Refining an antibody against exodeoxyribonuclease III

The binder covered a short helix and its flanking loops on exodeoxyribonuclease III from Poeciliinae, a surface mixing polar and hydrophobic side chains. The binder was an antibody Fv. Its heavy and light chain residues are prefixed H: and L:, target residues have no prefix, and numbering runs sequentially along each chain. All structures and outcomes here were computed, not measured.

The target, possibly one domain of the enzyme: DKIIVFFDLETTGLDTSQCDIIQLAAVCEERVFNKYTVPQQNIDEGATEVNGFTVQSGHLVLYESPVETIPIDDLLTSFIDFLRSFQRPVLLAAHNVKRFDAPVLTRVMKKYDLYPQFQQVVSGFLDTLLLSKRLFLGMQSYSQVSLVKIFLQRSYDAHNAEEDAKMLQELYKVWRPDQFTVLASTSEFI

The starting design: VH: EVKLEESGGGLVQPGGSMKLSCAASGFTLSVYFMNWVRQSPEKGLEWVAEIVNIPNNEAIYYAESVKERFTILRDDSKSSVYLQMNSLRAEDTGIYYCSRESVLDEEYGAFVMDVWGAGTTVTVSS VL: DIQMTQSPTSLSASVGETVTITCRTSENVGRYLTWYQQKQGKSPQVLVYNAKTLADGVPSRFSGSGSGTQYSLKINSLQPEDFGTYYCQHTWSWPYTFGGGTKLEIK

Here is the predicted structure of the unmutated complex.
């Protein structure tokens, strides 16, 4: 009876041990969480090239437009409250979550002393990259952009976390994966 | 060696029909997206059609100018792609290329026509 | 359909010169812009994909730039083998469309 919530992070870089969260978006059916925060470190040039975020005079800017932000601790507690509102154990799903999003989110939750509360509402992480590879052998690419083009016949820029999460939910609906394959693609808390 | 070889072009009268073939070698056709692109002096390069294998099905797309007159087909067992052209018009005249569309850049995806055949000429003239 | 406008339509240049070809799109195509080179009597060959990434085997004197609706291909220190026609193309959405081409001729 777990509910699946799709999410995506935008970060300052690719180093999961050190990067900061800039945006966290999550989607379940029509319910959307989408919050931004000013990172505590510089955004890598490579990250800006793909996600469009910069910090100008202490304010987060997406391309050339200012973005409303909240403090990271408020973002994390609001996210936990969003997850708690489903009143069922949540399985958090993202593409390549095992190697990227889960390590980042776990580290940040621990840094702000929120990991026990997070564990109370989240039962594990579903890696949709692993899921796609188990469902569909022999494809030339398993990137989210490729999968969206193939299965949803859409093109989109994969660097808006809310849009990424929505597209991933739509992929899951089309795939209708069996429970065994979902479990095999999941990292559970003990 | 990865290569594509088109055939079946020639002279045809307006309103006629013609079927182009594209033989693929050096790669597994069923893995890739396949396209037809045509070229004329007046219009340059013009995308015509794409066929995409998806699990248990195919997705097919056409340029508006050829929709309902052209049909793209693939036969993976013969490593071949076809273009059936009906109700041909003078503006369909050109060189027809078969191209392989690869997804480069595994992280961001890049849909690129990375292998082209030499082309086959179609002339629609009375 | 996304309109792709290349400029110039043609240009003449000498070996050793640096040239820039531009491609303007009627809609944002993001990174999904590809540059092809077509030599006389041959089929097109990919030069640059994802706007800025050189295809394998392409000399570093070629570079791509731009985003959104404005893109450029720059060729530093032209060589005799660089003369031909250059096309931009997007793969953002169907239908894919090509620019009208830029013919690069020896002066």

At the outset, H:Glu101 and L:Tyr96 met the helix at Lys149, with H:Phe111 alongside. The heavy chain also reached Gln140 in one loop, and the light chain Ser155 in the other. This design served as the current lead for the first step.

The first step made the swaps H:F33E, H:V52I and H:S102Q, which left the predicted hold on the target tighter. H:Phe33 had rested on Ile150, whereas the polar glutamate hydrogen-bonded to Gln140. H:Ile52 brushed Lys149 and Ile150, which the shorter valine had not steadily reached, and H:102 still only grazed Gln140. No swap could be credited alone, and all three were carried forward.

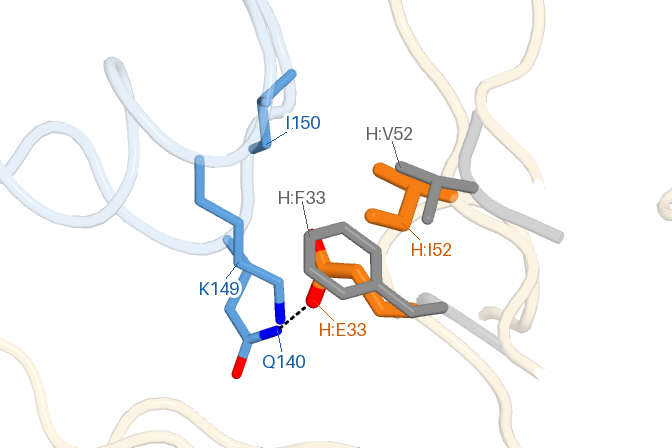
H:F33E and H:V52I near Gln140, Lys149 and Ile150, with old side chains gray, new ones orange and target residues blue. Dashes in these pictures mark polar contacts in a single prediction; only those that persist from model to model count as bonds in the text.

The effect of H:E106N, H:G109K and L:W94E on predicted binding was strongly detrimental. The variant could not be placed reliably, so its contacts were unknown. H:Glu106 had hydrogen-bonded to Ser141, H:Gly109 had skimmed Ser143, and L:Trp94 had lain against Lys149 and Gln153. Losing that broad ring, or crowding a lysine into a glycine's space, may have contributed.

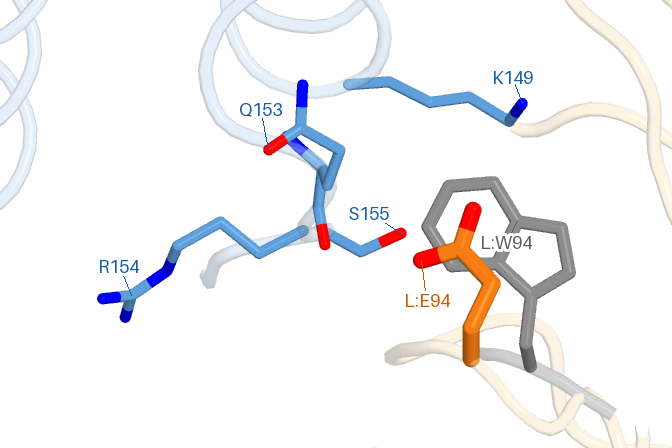
L:W94E with Lys149, Gln153, Arg154 and Ser155.

In the current lead, H:E33T, H:N53L and L:S93L sharply reduced predicted binding, and again no dependable pose emerged. Threonine was perhaps too short to replace H:Glu33 at Gln140. H:Asn53 and L:Ser93 had only brushed Ile150 and Ser155, respectively, so their contacts explained little.

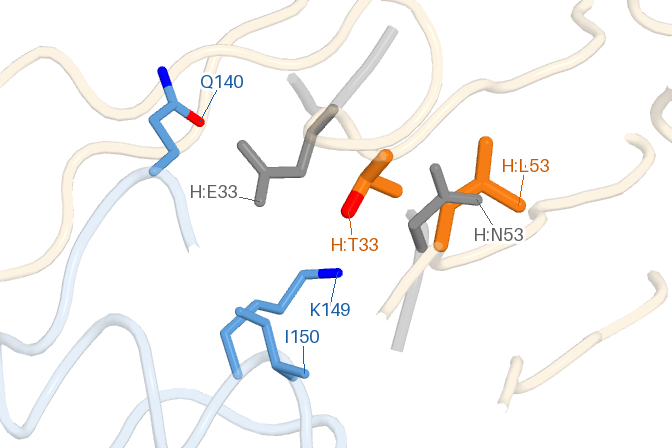
H:E33T and H:N53L with Gln140, Lys149 and Ile150.

Next came H:P55L, H:Q102H and L:W92I, and the predicted verdict was a badly impaired binder whose position was uncertain. H:Pro55 had sat against Phe136 and Phe151, while H:Gln102 had been marginal. L:Trp92 had covered Tyr156 and Asp157, its backbone bonding to Ser155. Leucine and isoleucine are hydrophobic too, but probably could not mimic a rigid proline and a flat indole.

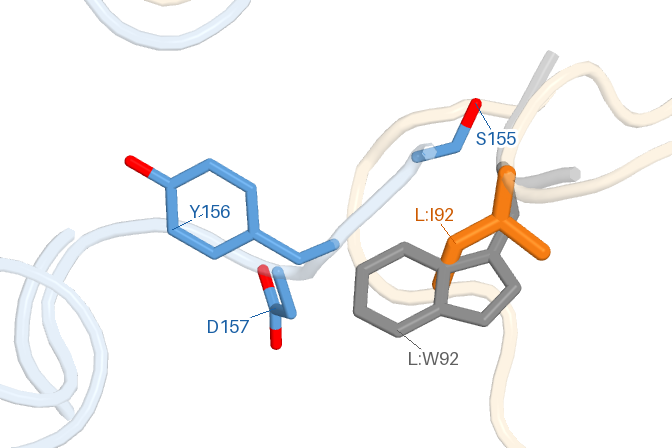
L:W92I with Ser155, Tyr156 and Asp157.

It seemed from the prediction that L:G30N and L:W94Y were favorable to binding. L:Asn30 just reached Asp157, and L:Tyr94 touched Lys149 and Gln153 more lightly than tryptophan had. The gains lay elsewhere: L:Tyr32 and the L:Thr91 backbone engaged Ser155, and H:Glu106 settled against Ser143, although H:Glu33 lost its bond to Gln140. A smaller aromatic ring may have let the light chain seat differently. Both swaps entered the current lead.

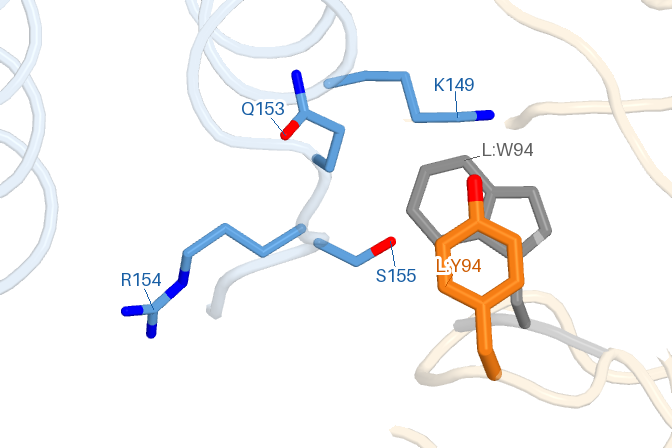
L:W94Y with Lys149, Gln153, Arg154 and Ser155.

H:V31L, H:Q102S and H:F111S left the modelled hold far looser. The first two positions stayed at the fringe, near Gln140. H:Phe111 had leaned on Val145 and Lys149, but serine merely grazed the lysine. The pose shifted, costing contacts with Ile150, Gln140 and Ser143, which suggested that a ring at H:111 helped brace the binder against the helix.

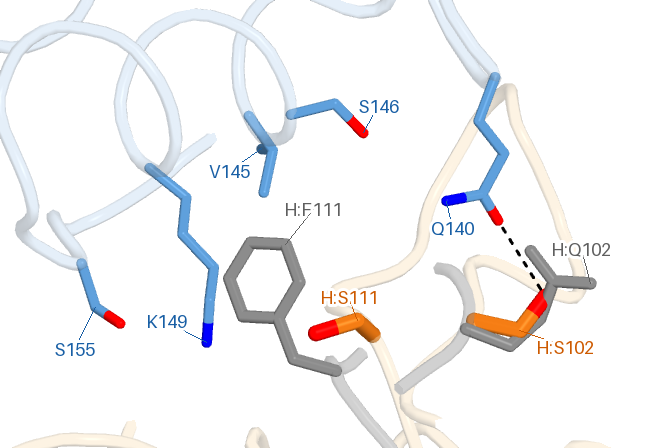
H:F111S and H:Q102S with Gln140, Val145, Ser146, Lys149 and Ser155.

The computed effect of H:I52Y, L:Y94T and L:Y96D was detrimental. H:Tyr52 kept contact with Ile150, L:Thr94 hydrogen-bonded to Gln153, and L:Asp96 turned a hydrogen bond with Lys149 into a salt bridge. However, H:Glu50 lost its own bridge to that lysine, H:Pro55 left Phe151, and H:Ala59 left Gln153. The new polar bonds apparently did not repay what was displaced.

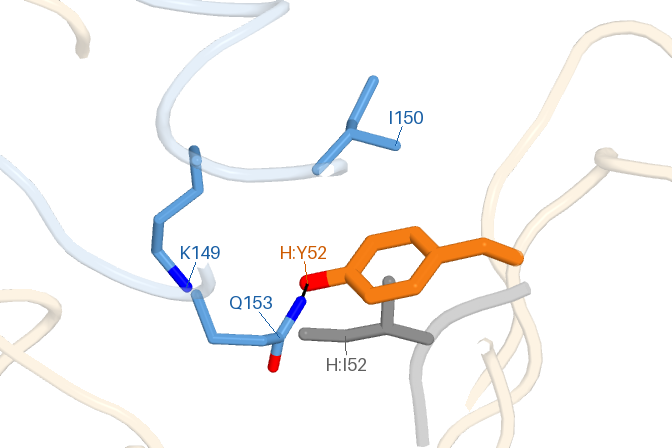
H:I52Y with Lys149, Ile150 and Gln153.

Together, H:V103F, H:E106I and L:N30D greatly reduced predicted binding and left no trustworthy pose. H:Val103 had nestled against Gln140 and H:Glu106 against Ser143, each with a backbone hydrogen bond. Larger or greasier side chains may have fitted this polar loop poorly. L:Asp30 also risked repelling Asp157, which the asparagine had brushed.

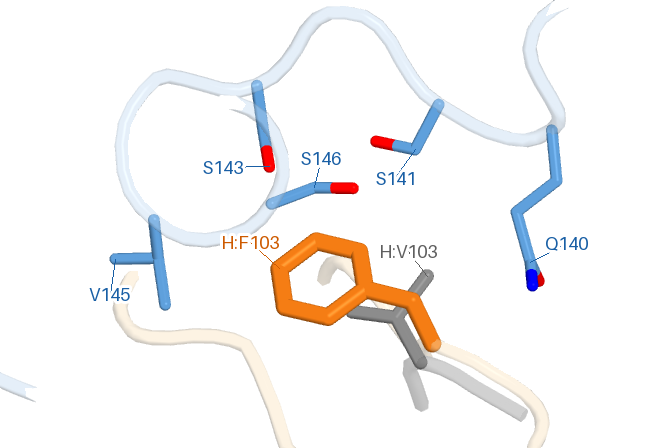
H:V103F with Gln140, Ser141, Ser143, Val145 and Ser146.

For H:P55V, H:A59F and L:Y94I, the computed verdict was a much weaker binder. H:Val55 met Leu137 instead of Phe136 and Phe151, and H:Phe59 lay on Ile150 and Phe151 where alanine had met Gln153. L:Ile94 made no lasting contact, and L:Tyr96 lost its bond to Lys149. The fresh hydrophobic contacts seemingly could not replace the original fit.

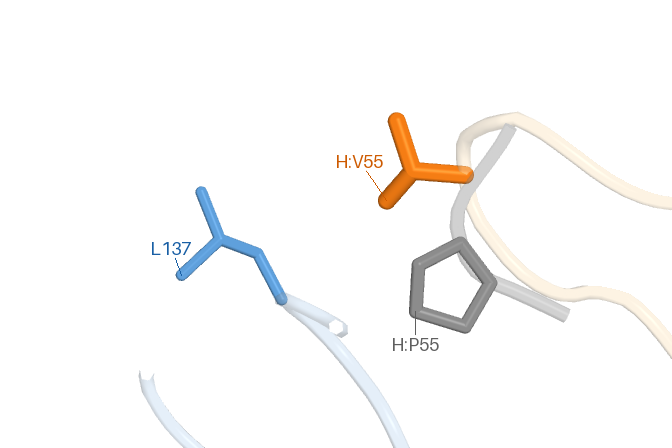
H:P55V with Leu137, the old binder overlaid on the new pose.

H:I54V and L:Y94D appeared highly unfavorable to binding in the prediction, which could not settle on a pose. H:Ile54 had touched Phe151, and valine offered less reach. Aspartate removed the L:94 ring beside Lys149 and Gln153, and like the earlier glutamate it showed no sign of benefiting from the nearby positive charge.

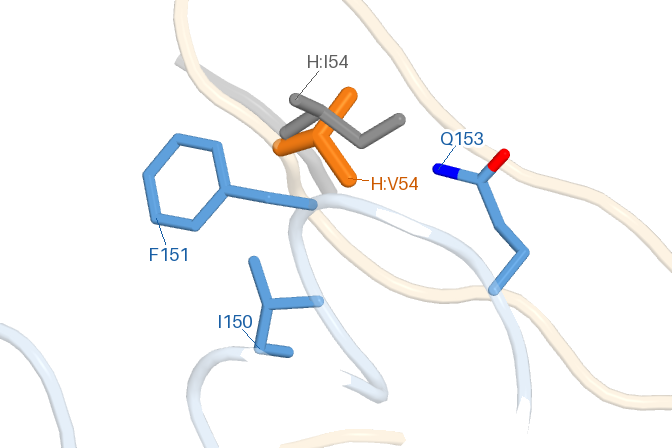
H:I54V with Ile150, Phe151 and Gln153.

H:Q102S, H:E107D and H:F111H left the predicted hold far tighter. H:Ser102 still grazed Gln140, and H:107 moved its light touch from Val145 and Ala158 to Ser143. Where phenylalanine had covered Val145 and Lys149, H:His111 lay against Ser146, Lys149 and Ile150 and hydrogen-bonded to Ser146. H:Tyr108 also took over from H:Glu106 in making a backbone bond to Ser143. A ring with polar nitrogens plausibly suited this partly polar helix face, though its share was not isolated. All three swaps joined the current lead.

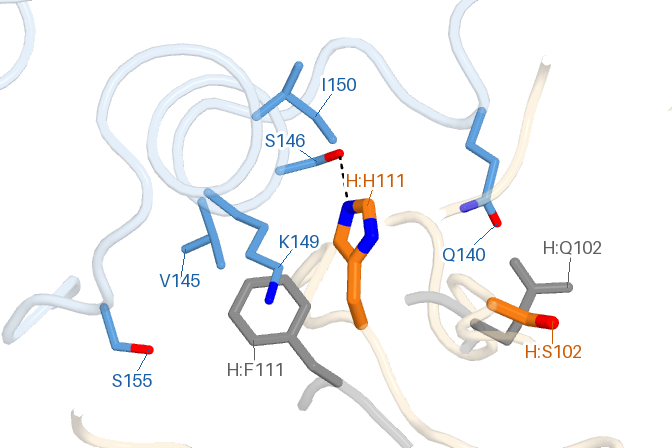
H:F111H and H:Q102S with Gln140, Val145, Ser146, Lys149, Ile150 and Ser155.

The predicted effect of H:E33F, H:I54Y and H:H111F was severely detrimental. H:Phe33 added Lys149 to the glutamate's contact with Ile150, and H:Tyr54 pressed on Ile150 and Phe151 where isoleucine had been peripheral. But H:Phe111 could not hydrogen-bond to Ser146, H:Tyr108 lost its bond to Ser143, and H:Pro55 left Phe151. Extra aromatic surface seemed a poor exchange.

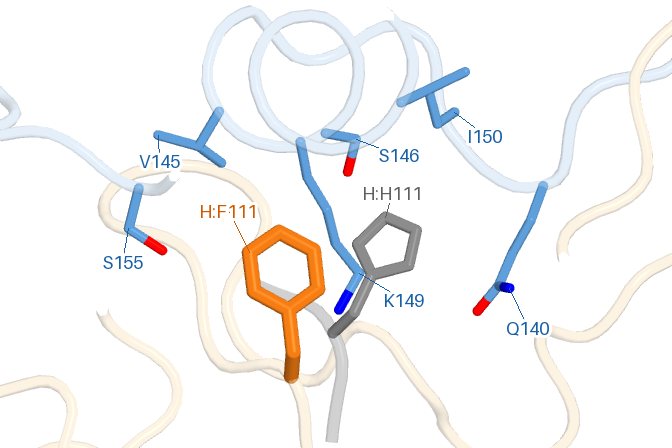
H:H111F with Gln140, Val145, Ser146, Lys149, Ile150 and Ser155.

H:E33F and H:H111F, this time with L:Y32F, cut predicted binding steeply. The bonds to Ser146 and Ser143 vanished again. L:Tyr32 had rested on Ser155 and bonded to the Tyr156 backbone, whereas phenylalanine, lacking the hydroxyl, met Val145. A new salt bridge from L:Lys52 to Glu49 did not compensate. The repeat cast suspicion on the two heavy-chain swaps without separating them.

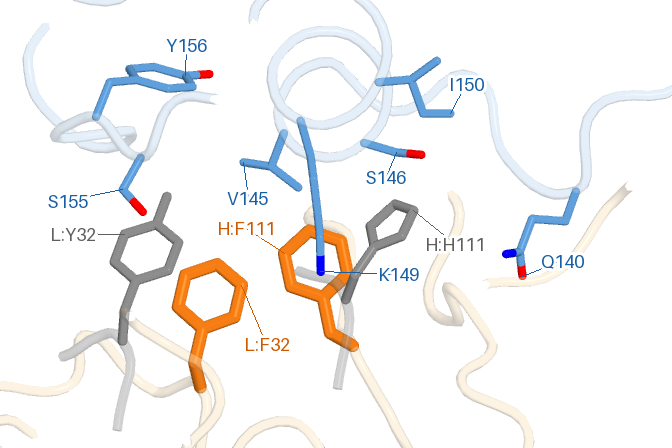
H:H111F and L:Y32F with Gln140, Val145, Ser146, Lys149, Ile150, Ser155 and Tyr156.

The variant with H:Y32P, H:E106T and L:Y32F was predicted to be an impaired binder. H:Pro32 gave up most of the tyrosine's contact with Gln140, while H:Thr106 gained a backbone bond to Ser141. L:Phe32 stayed on Ser155 but lost the bond to Tyr156, consistent with a useful role for that hydroxyl.

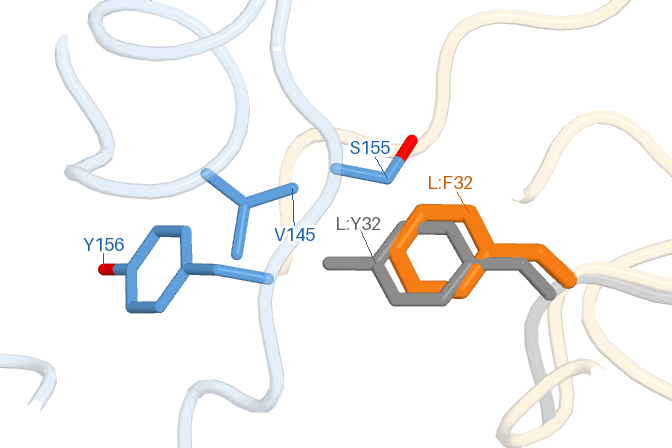
L:Y32F with Val145, Ser155 and Tyr156.

Tried on the current lead, H:I54V and L:Y94D seemed very unfavorable to predicted binding, once more without a reliable pose. Here H:Ile54 had only skimmed Ile150 and Gln153, while L:Tyr94 had sat firmly against Gln153. That made the lost tyrosine the likelier cause, though neither swap was tested alone.

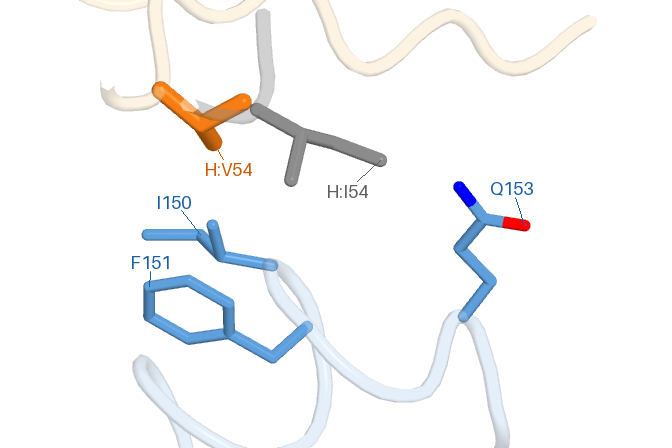
H:I54V with Ile150, Phe151 and Gln153.

The best design overall came from the eleventh step and was predicted to bind far better than the start, with a confidently modelled interface. It carried H:F33E, H:V52I, H:E107D, H:F111H, L:G30N and L:W94Y, with H:102 back to serine.

The final design: VH: EVKLEESGGGLVQPGGSMKLSCAASGFTLSVYEMNWVRQSPEKGLEWVAEIINIPNNEAIYYAESVKERFTILRDDSKSSVYLQMNSLRAEDTGIYYCSRESVLDEDYGAHVMDVWGAGTTVTVSS VL: DIQMTQSPTSLSASVGETVTITCRTSENVNRYLTWYQQKQGKSPQVLVYNAKTLADGVPSRFSGSGSGTQYSLKINSLQPEDFGTYYCQHTWSYPYTFGGGTKLEIK

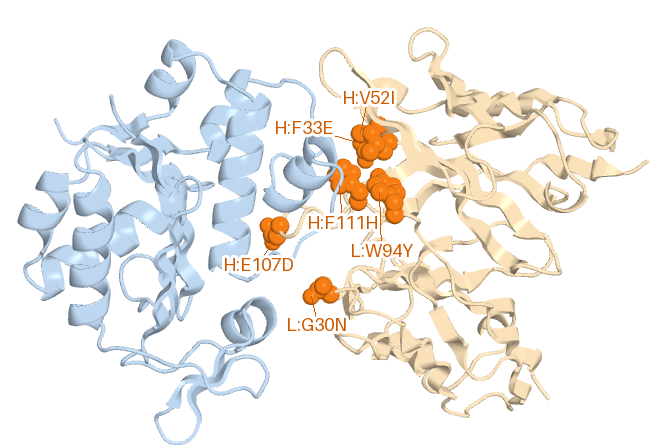
The whole final complex, with the target pale blue, the binder pale orange and side chains differing from the start as orange spheres.

The predictions favored a binder that surrounded Lys149 with H:Glu50, H:Glu101 and L:Tyr96 and offered Ser146 a polar ring at H:111. Around Ile150 and Phe151 they favored H:Glu33, H:Ile52 and H:Pro55 over added aromatic bulk. The Gln140 loop suited H:Tyr32, a compact H:Val103 and backbone hydrogen bonds. The stretch from Gln153 to Tyr156 suited aromatics: H:Tyr61, L:Trp92, L:Tyr94 and L:Tyr32 with its hydroxyl. Since swaps always came in groups, these preferences remained inferences, but the predictions argued against acidic or other nonaromatic residues at L:94, serine at H:111, replacing H:Pro55, and trading polar side chains for phenylalanine.